# Design review: a nanobody against a Flavobacteriales XRE family regulator

Target, a DNA-binding XRE family transcriptional regulator from Flavobacteriales: MQILRLKEVLAEKNIKSKKLAELVSVTEASISNLVKGDSLPRKDLLIAIAKALDVDVRDLFISTKESVSERIFIQNEDGSFKPIGEIEVRH

Starting nanobody (VHH): QLQLVESGGGLVQAGGSMRLSCAASRNIIDDVMGWHRQAPGKQRELVAKILDTLTNYADSVKGRFTISRDNTKNTVYLQMNSLKVEDTAVYYCAAYDFGTDLEYWGQGTQVTVSS

Predicted complex (target, then binder):
Amino acid sequence: MQILRLKEVLAEKNIKSKKLAELVSVTEASISNLVKGDSLPRKDLLIAIAKALDVDVRDLFISTKESVSERIFIQNEDGSFKPIGEIEVRH
Amino acid sequence: QLQLVESGGGLVQAGGSMRLSCAASRNIIDDVMGWHRQAPGKQRELVAKILDTLTNYADSVKGRFTISRDNTKNTVYLQMNSLKVEDTAVYYCAAYDFGTDLEYWGQGTQVTVSS
């Protein structure tokens, strides 16, 4: 079961596997194993990957809890509501 | 090894629609699939890409083009609406495999938009 979303983050950031390997000073084979879900990175490598991709460490993992998006509103002076964003609600 | 074959190109009037297809020779579920185009005298540019449900588009085509895929047919599509003369180019299907860092390209299909 794959619990890393590394390839999704790489795709979002337009970063290829070779470039990540260079940025964090590991082999392409090491990155390949992480992308395939054959291994998990050690703490120091995990932190280095998050820094290199400019994401939080938790963004490198799938969510294992159920969540739902809720709309956030503010109330105008006339009593009507204006949407200003969303928040995830997790169990 | 991955082979990509594009189809669906041709001549269309401005404002029209066209759908390109890219048939892959293997399962593409784990690849970043994309469409690129190259107009005469210009560099090849990314048009759209897809990984699973994650899509990305060039600014020049947002709202007009839609990338999609059918994993049961190993096929990627580009639906092109509201076509403009500047969309005239050779369109290439591409795949990128993060596991091997290998990039694969089709031979391209010509799209010509006439005014």
């Amino acid at each position: 079961m794959q619990i890393l979303r590394l390839k999704e983050v790489l795709a979002e950031k337009n970063i290829k596997s070779k470039k990540l390997a260079e940025l964090v000073s590991v082999t392409e084979a090491s990155i390949s194993n992480l992308v395939k879900g054959d291994s998990l990175p050690r703490k120091d490598l995990l932190i280095a990957i998050a820094k290199a991709l400019d994401v939080d460490v938790r963004d490198l993992f799938i969510s294992t809890k159920e969540s739902v998006s809720e709309r956030i509103f503010i109330q105008n002076e006339d009593g009507s509501f204006k949407p200003i964003g969303e928040i995830e609600v997790r169990h | 090894q991955l082979q990509l074959v594009e189809s669906g190109g041709g001549l269309v009037q401005a404002g029209g629609s066209m759908r390109l297809s890219c048939a892959a020779s293997r399962n593409i579920i784990d690849d970043v699939m994309g469409w690129h185009r190259q107009a005469p005298g210009k560099q090849r540019e990314l048009v759209a890409k897809i990984l699973d449900t994650l899509t990305n588009y060039a600014d020049s085509v947002k709202g007009r083009f839609t990338i999609s895929r059918d994993n049961t047919k190993n096929t990627v599509y580009l639906q092109m609406n509201s076509l403009k003369v500047e969309d005239t180019a050779v369109y290439y299907c591409a795949a990128y495999d993060f596991g091997t860092d290998l990039e694969y390209w089709g031979q391209g299909t010509q799209v010509t938009v006439s005014s």

The site comprised target residues K7, E8, L10, A11, E12, S17, K18, E28, S32, V35 and K36 in helices, with N14, I15 and K16 in a loop. It mixed nonpolar side chains with many charged ones. Numbering runs sequentially along each chain rather than by an antibody scheme, and residues belong to the binder unless assigned to the target.

Every structure here was modelled, and every verdict on binding is a prediction from those models rather than a measurement. Each round edited the working design, the best one so far, and was judged against it.

## The CDR2 and CDR3 loops

Round 1 made D101G in CDR3. The starting nanobody could not be placed reliably on the target, so none of its residues had known partners. Computed binding went down, and the edit was dropped. Glycine removed a charge and freed the backbone, but no dependable contacts emerged to explain the loss.

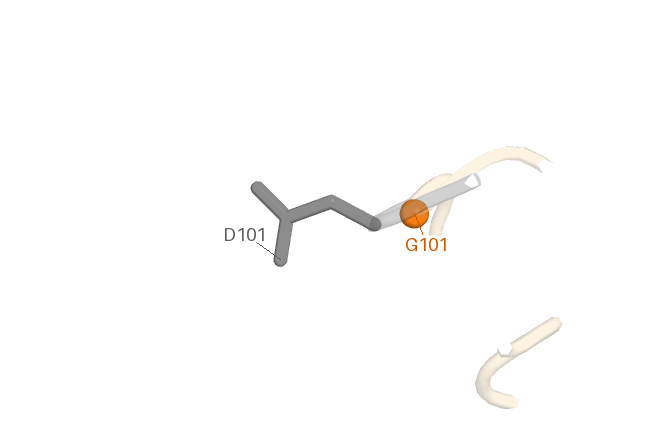
D101G in overlay, with the old side chain gray and the new residue orange; target residues, blue in the close-ups, are too distant to appear here. These views use one predicted model apiece and draw its polar contacts as dashes; a bond that most other predictions lack is treated as absent in the text.

Round 2 tried K49Y+E103Q, removing a positive charge from CDR2 and a negative one from CDR3. Predicted affinity fell. The placement stayed uncertain, and the loss could not be assigned to either edit.

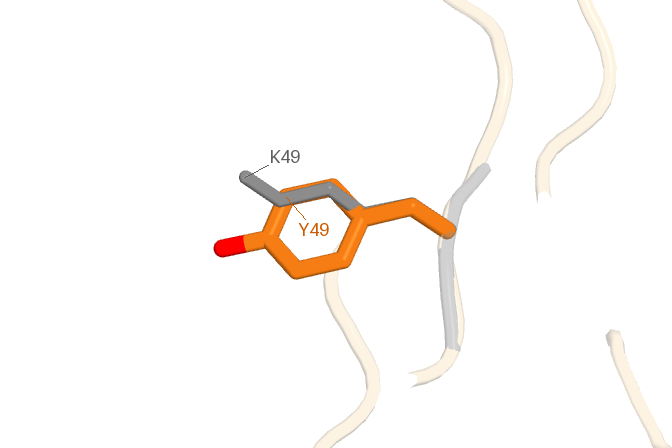
K49Y in overlay, with no target residue near enough to draw.

Round 3 tested K49Y alone. This variant was expected to be a weaker binder than the start. Tyrosine was therefore unfavorable here even without E103Q, though the model offered no trustworthy reason.

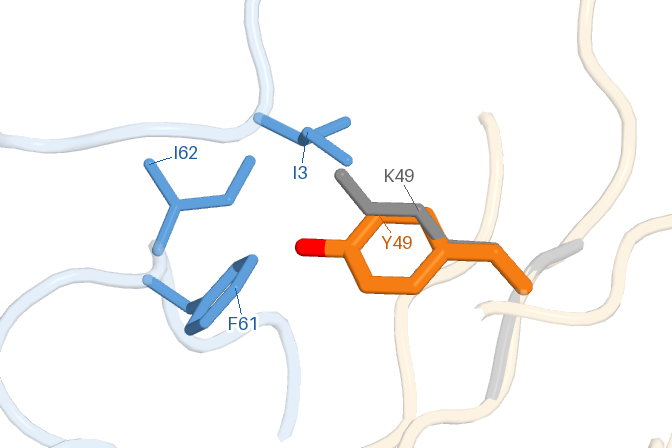
K49Y in overlay, with target I3, F61 and I62.

Round 4 put an aromatic ring on a flexible CDR3 position with G99Y. Computed binding was essentially unchanged, and glycine stayed. The added bulk did not settle the nanobody onto a site.

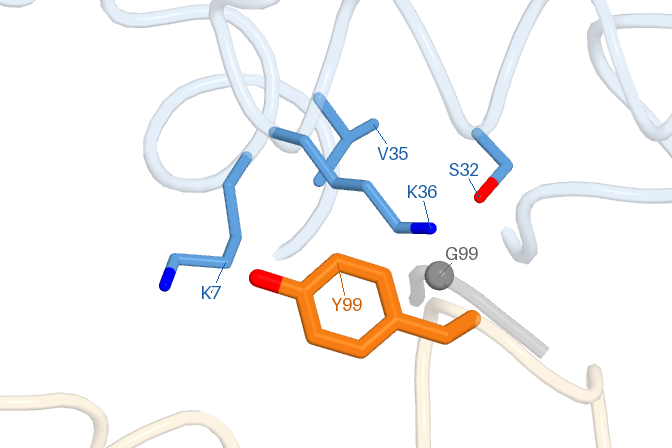
G99Y with target K7, S32, V35 and K36.

Round 5 enlarged a nonpolar CDR2 side chain through L51W. Predicted affinity fell, and the binding geometry remained unresolved. Extra hydrophobic surface was apparently no help at this position.

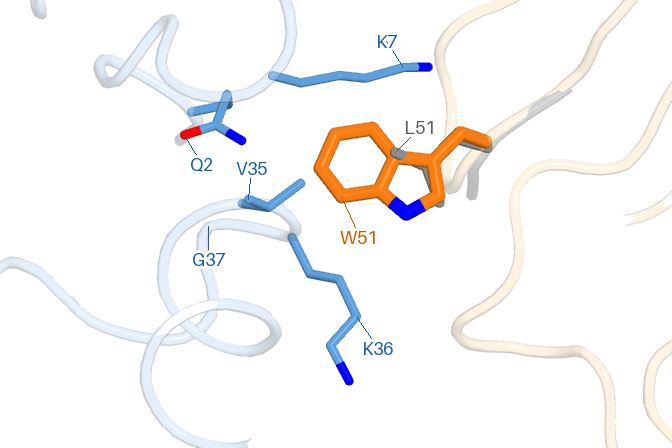
L51W in overlay, with target Q2, K7, V35, K36 and G37.

Round 6 combined an aromatic in CDR2 with a neutral polar residue in CDR3, as L54Y+D101T. Computed binding went down. Without a credible complex, neither edit's role could be read.

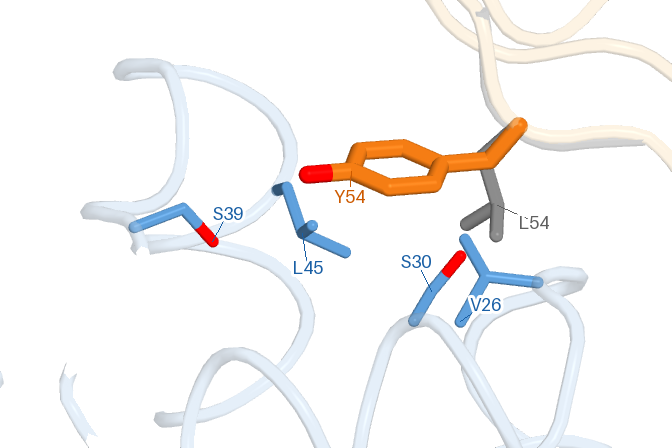
L54Y in overlay, with target V26, S30, S39 and L45.

Round 7 exchanged a CDR3 ring for a polar amide, F98Q. The result was expected to be a weaker binder. That suggested some value in the phenylalanine, although no reliable contacts yet supported the idea.

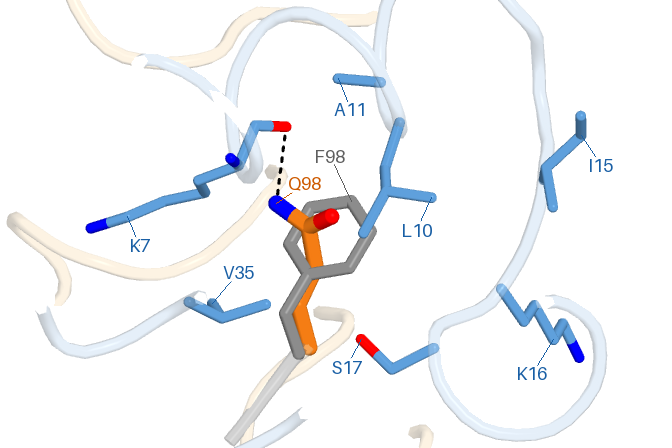
F98Q among target residues including K7, L10, A11 and V35.

Round 8 added a ring to CDR2 and took one from CDR3 with L54W+F98L. Predicted affinity fell, for reasons the uncertain model could not show. The starting sequence remained the working design.

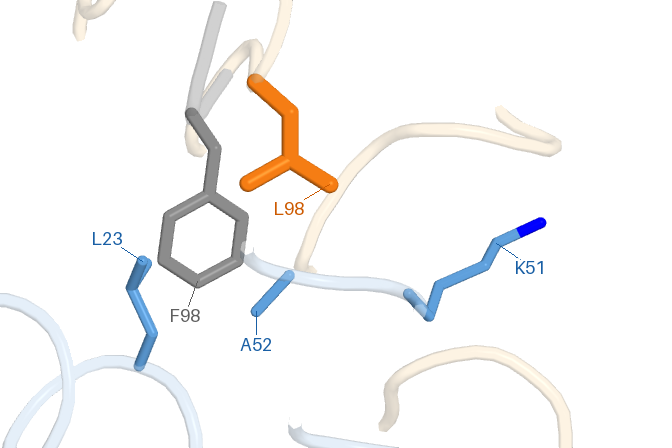
F98L in overlay, with target L23, K51 and A52.

## CDR1 and the target surface from K7 to S17

Round 9 lengthened a CDR1 side chain by one carbon with V32L; the valine had no known partner. Computed binding went up sharply, and the edit was carried forward. The nanobody now took a well-defined position, with L32 resting against target A11. Alanine's small methyl group leaves room for a close nonpolar approach, and leucine's longer reach may have filled a gap that valine could not.

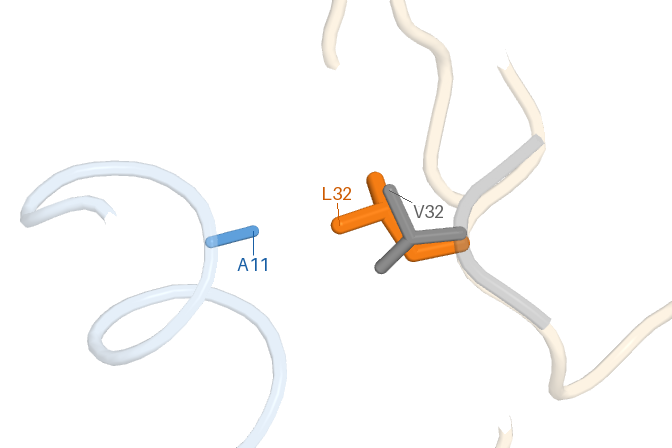
V32L beside target A11.

Round 10 made L51H+F98Y. L51 had lain against target K7 and E8. F98 had nestled among target K7, L10, A11 and V35, with its backbone hydrogen-bonded to target S17. The modelled interface deteriorated severely, and the defined placement was lost. Both edits added polarity where carbon surfaces had met, which may have been costly, but their effects could not be separated.

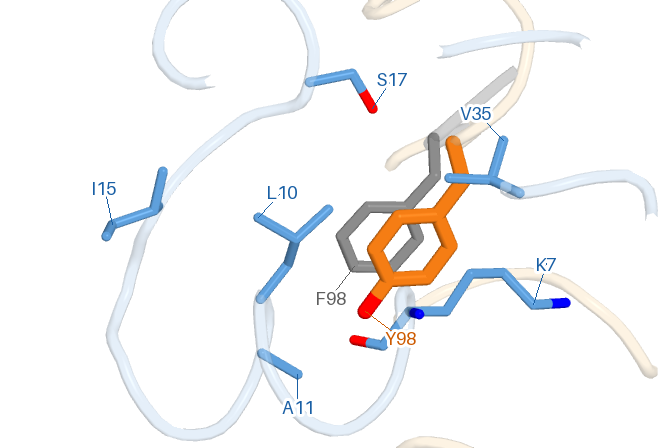
F98Y in overlay, with target K7, L10, A11, I15, S17 and V35.

Round 11 changed only the residue in that nonpolar patch, with F98V. Predicted affinity fell steeply, and no dependable complex remained. Valine kept the hydrophobic character but was probably too short to span target L10, A11 and V35.

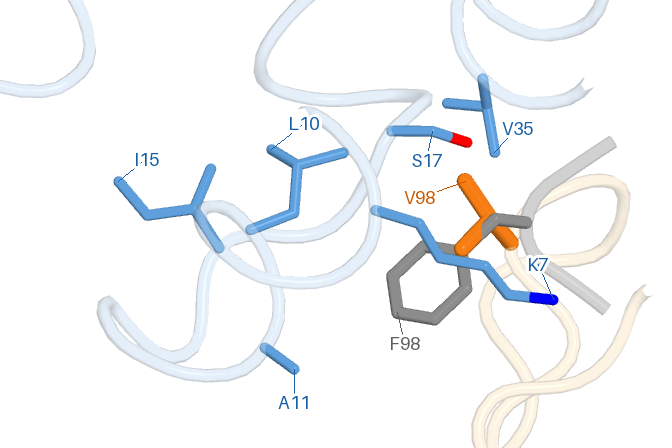
F98V with target K7, L10, A11, I15, S17 and V35.

Round 12 tried Y96L in CDR3, where the tyrosine had leaned on target K16 and hydrogen-bonded to the backbone of target S17. The variant was expected to be a much weaker binder. Its contacts could not be established, but leucine has neither a flat ring to lay along the lysine nor a hydroxyl for the bond, and either loss may have mattered.

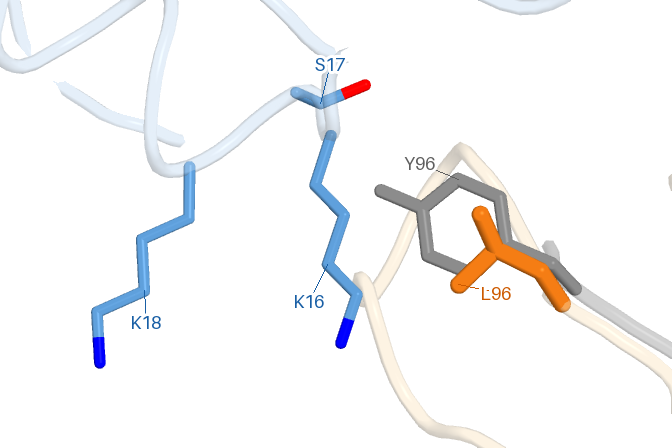
Y96L with target K16, S17 and K18.

Round 13 made L51S+Y96F, shrinking the side chain beside target K7 and E8 and removing the hydroxyl that had reached target S17. Computed binding went far down, and the placement again became uncertain. The lost hydrogen bond was a plausible cause, but so was the lost leucine surface. The working design still carried only V32L.

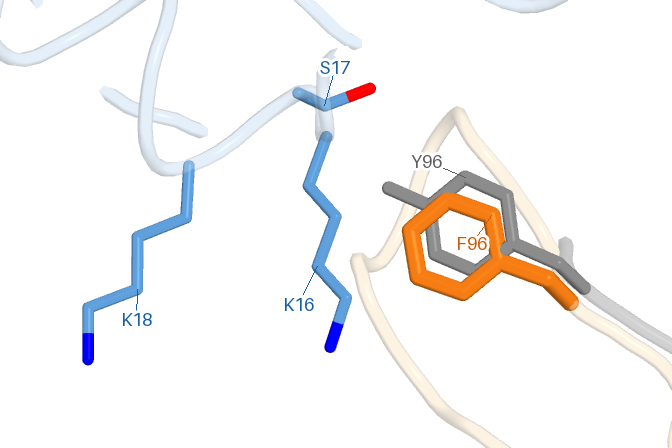
Y96F with target K16, S17 and K18.

## The CDR3 turn and the CDR2 flank

Round 14 introduced D31Y+G99P. D31 in CDR1 had made no consistent contact, while G99 had hydrogen-bonded through its backbone to target S32. The modelled interface improved, and both edits were kept. P99 retained that bond and also met target V35 and K36, whereas Y31 found no lasting partner. The contacts pointed toward proline, though this round alone could not apportion the gain.

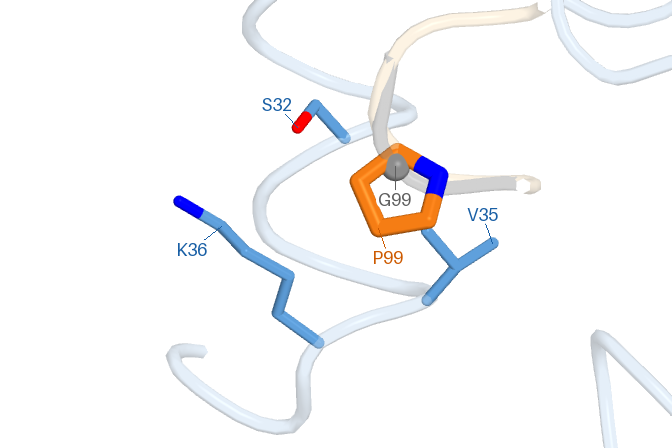
G99P with target S32, V35 and K36.

Round 15 replaced that proline, seated by target S32, V35 and K36, through P99H. Predicted affinity fell. Histidine kept the same backbone bond and the same neighbors, so the contacts did not explain the difference. Proline's restriction of the loop may have been what was missing.

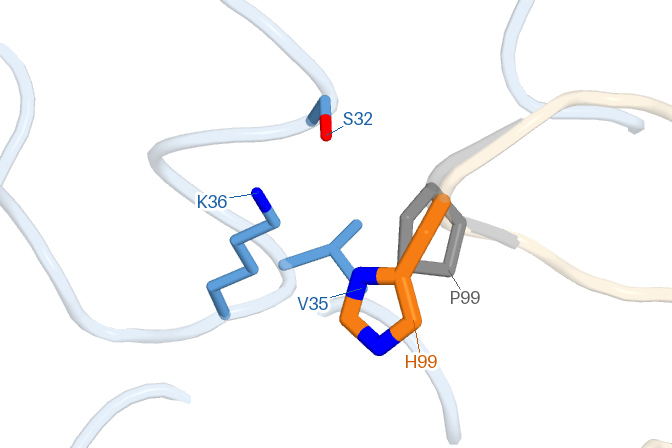
P99H with target S32, V35 and K36.

Round 16 tested D101T alone. The aspartate had touched target K18 and hydrogen-bonded to its backbone. Computed binding went down heavily, and the nanobody could no longer be placed with confidence. A carboxylate suits a backbone NH beside a positive side chain, and neutral, branched threonine probably could not stand in for it.

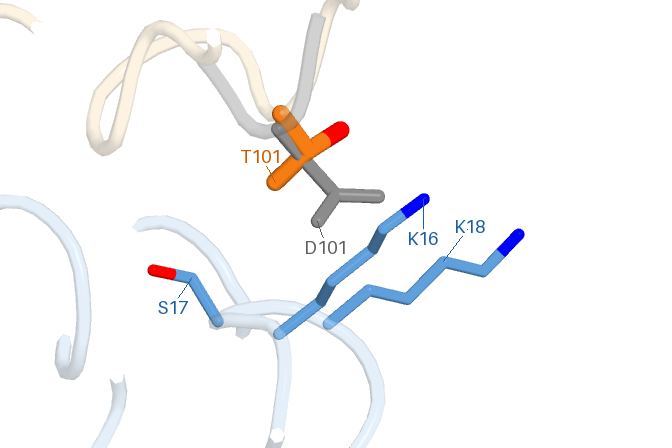
D101T in overlay, with target K16, S17 and K18.

Round 17 made K49H in CDR2, where the lysine had formed hydrogen bonds to target N14 and the backbone of target A11. Predicted affinity rose, and the edit joined the working design. H49 kept the backbone bond and lay against both target residues, giving up the bond to N14. Nearby, L51 reached target A11, and N56 gained a hydrogen bond to the backbone of target E12. The compact ring may have let CDR2 sit closer. The bulkier tyrosine had not helped in round 3, though that test preceded V32L.

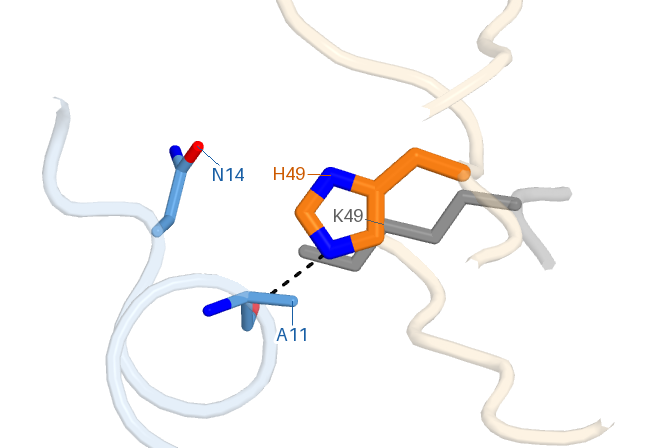
K49H with target A11 and N14.

Round 18 applied P99G to the proline beside target S32, V35 and K36, leaving Y31 in place. The modelled interface deteriorated. The backbone bond to target S32 survived, but contact with target V35 and K36 vanished, and E103 no longer rested on target K16. This isolated a contribution from proline, plausibly through both its own surface and the shape it gave CDR3.

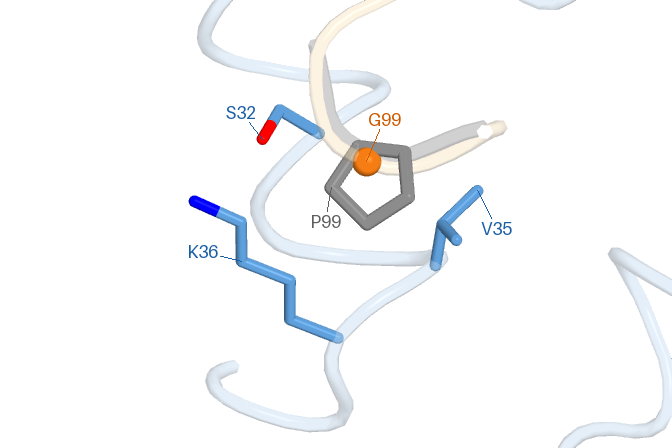
P99G with target S32, V35 and K36.

Round 19 tried F98V in the updated working design, where the ring still sat among target K7, L10, A11 and V35. Predicted affinity fell drastically, and the complex lost its definition. The contacts gained since round 11 apparently could not compensate for the smaller side chain, and F98 was retained.

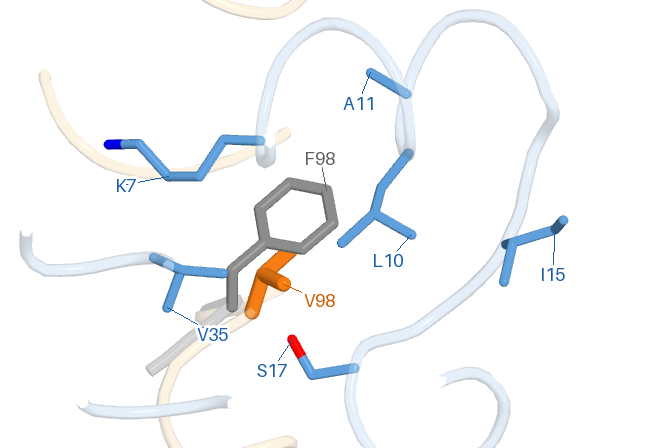
F98V in overlay, with target K7, L10, A11, I15, S17 and V35.

## The whole interface

The best design came from round 17 and carried D31Y+V32L+K49H+G99P. It was expected to be a far stronger binder than the start, and its interface was modelled with confidence.

Its sequence: QLQLVESGGGLVQAGGSMRLSCAASRNIIDYLMGWHRQAPGKQRELVAHILDTLTNYADSVKGRFTISRDNTKNTVYLQMNSLKVEDTAVYYCAAYDFPTDLEYWGQGTQVTVSS

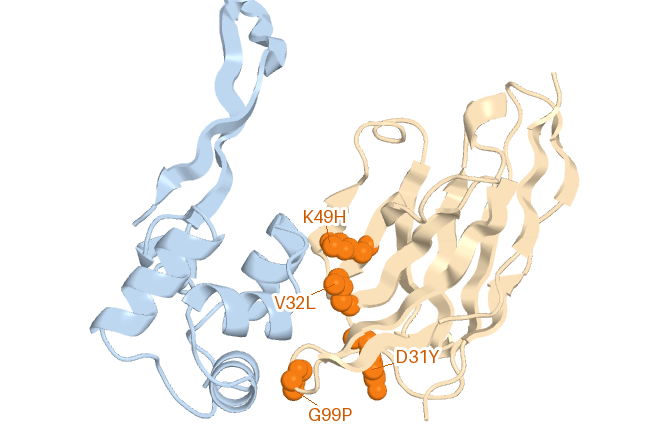
The final complex, with the target pale blue, the binder pale orange and side chains that differ from the start as orange spheres.

The predictions favored close nonpolar cover around target A11. Leucine at binder position 32 gave the largest computed gain, and phenylalanine at 98 bridged target K7, L10, A11 and V35. In CDR2 they favored a compact, hydrogen-bonding histidine at 49, with leucine at 51. L54 against target E8 and E12, and N56 bonded to the target E12 backbone, completed that flank, though neither was edited alone.

Along target K16 to K18, the favored design offered backbone hydrogen bonds and negative charge: tyrosine at 96, aspartate at 101 and glutamate at 103, which formed a salt bridge with target K16 but was never tested separately. D101 was preferred to its replacements despite lying near the like charge of target E28. At 99, rigid proline was favored over glycine or histidine, while Y31 had no demonstrated role.

The predictions argued against shrinking F98, replacing Y96 with leucine, or trading D101 for glycine or threonine. Polar residues at 51 also fared poorly, although only in paired edits. Large aromatics at 49, 51, 54 or 99 brought no computed benefit in the starting nanobody, and the models favored modest side chains that fitted closely around the aromatic residues already in CDR3.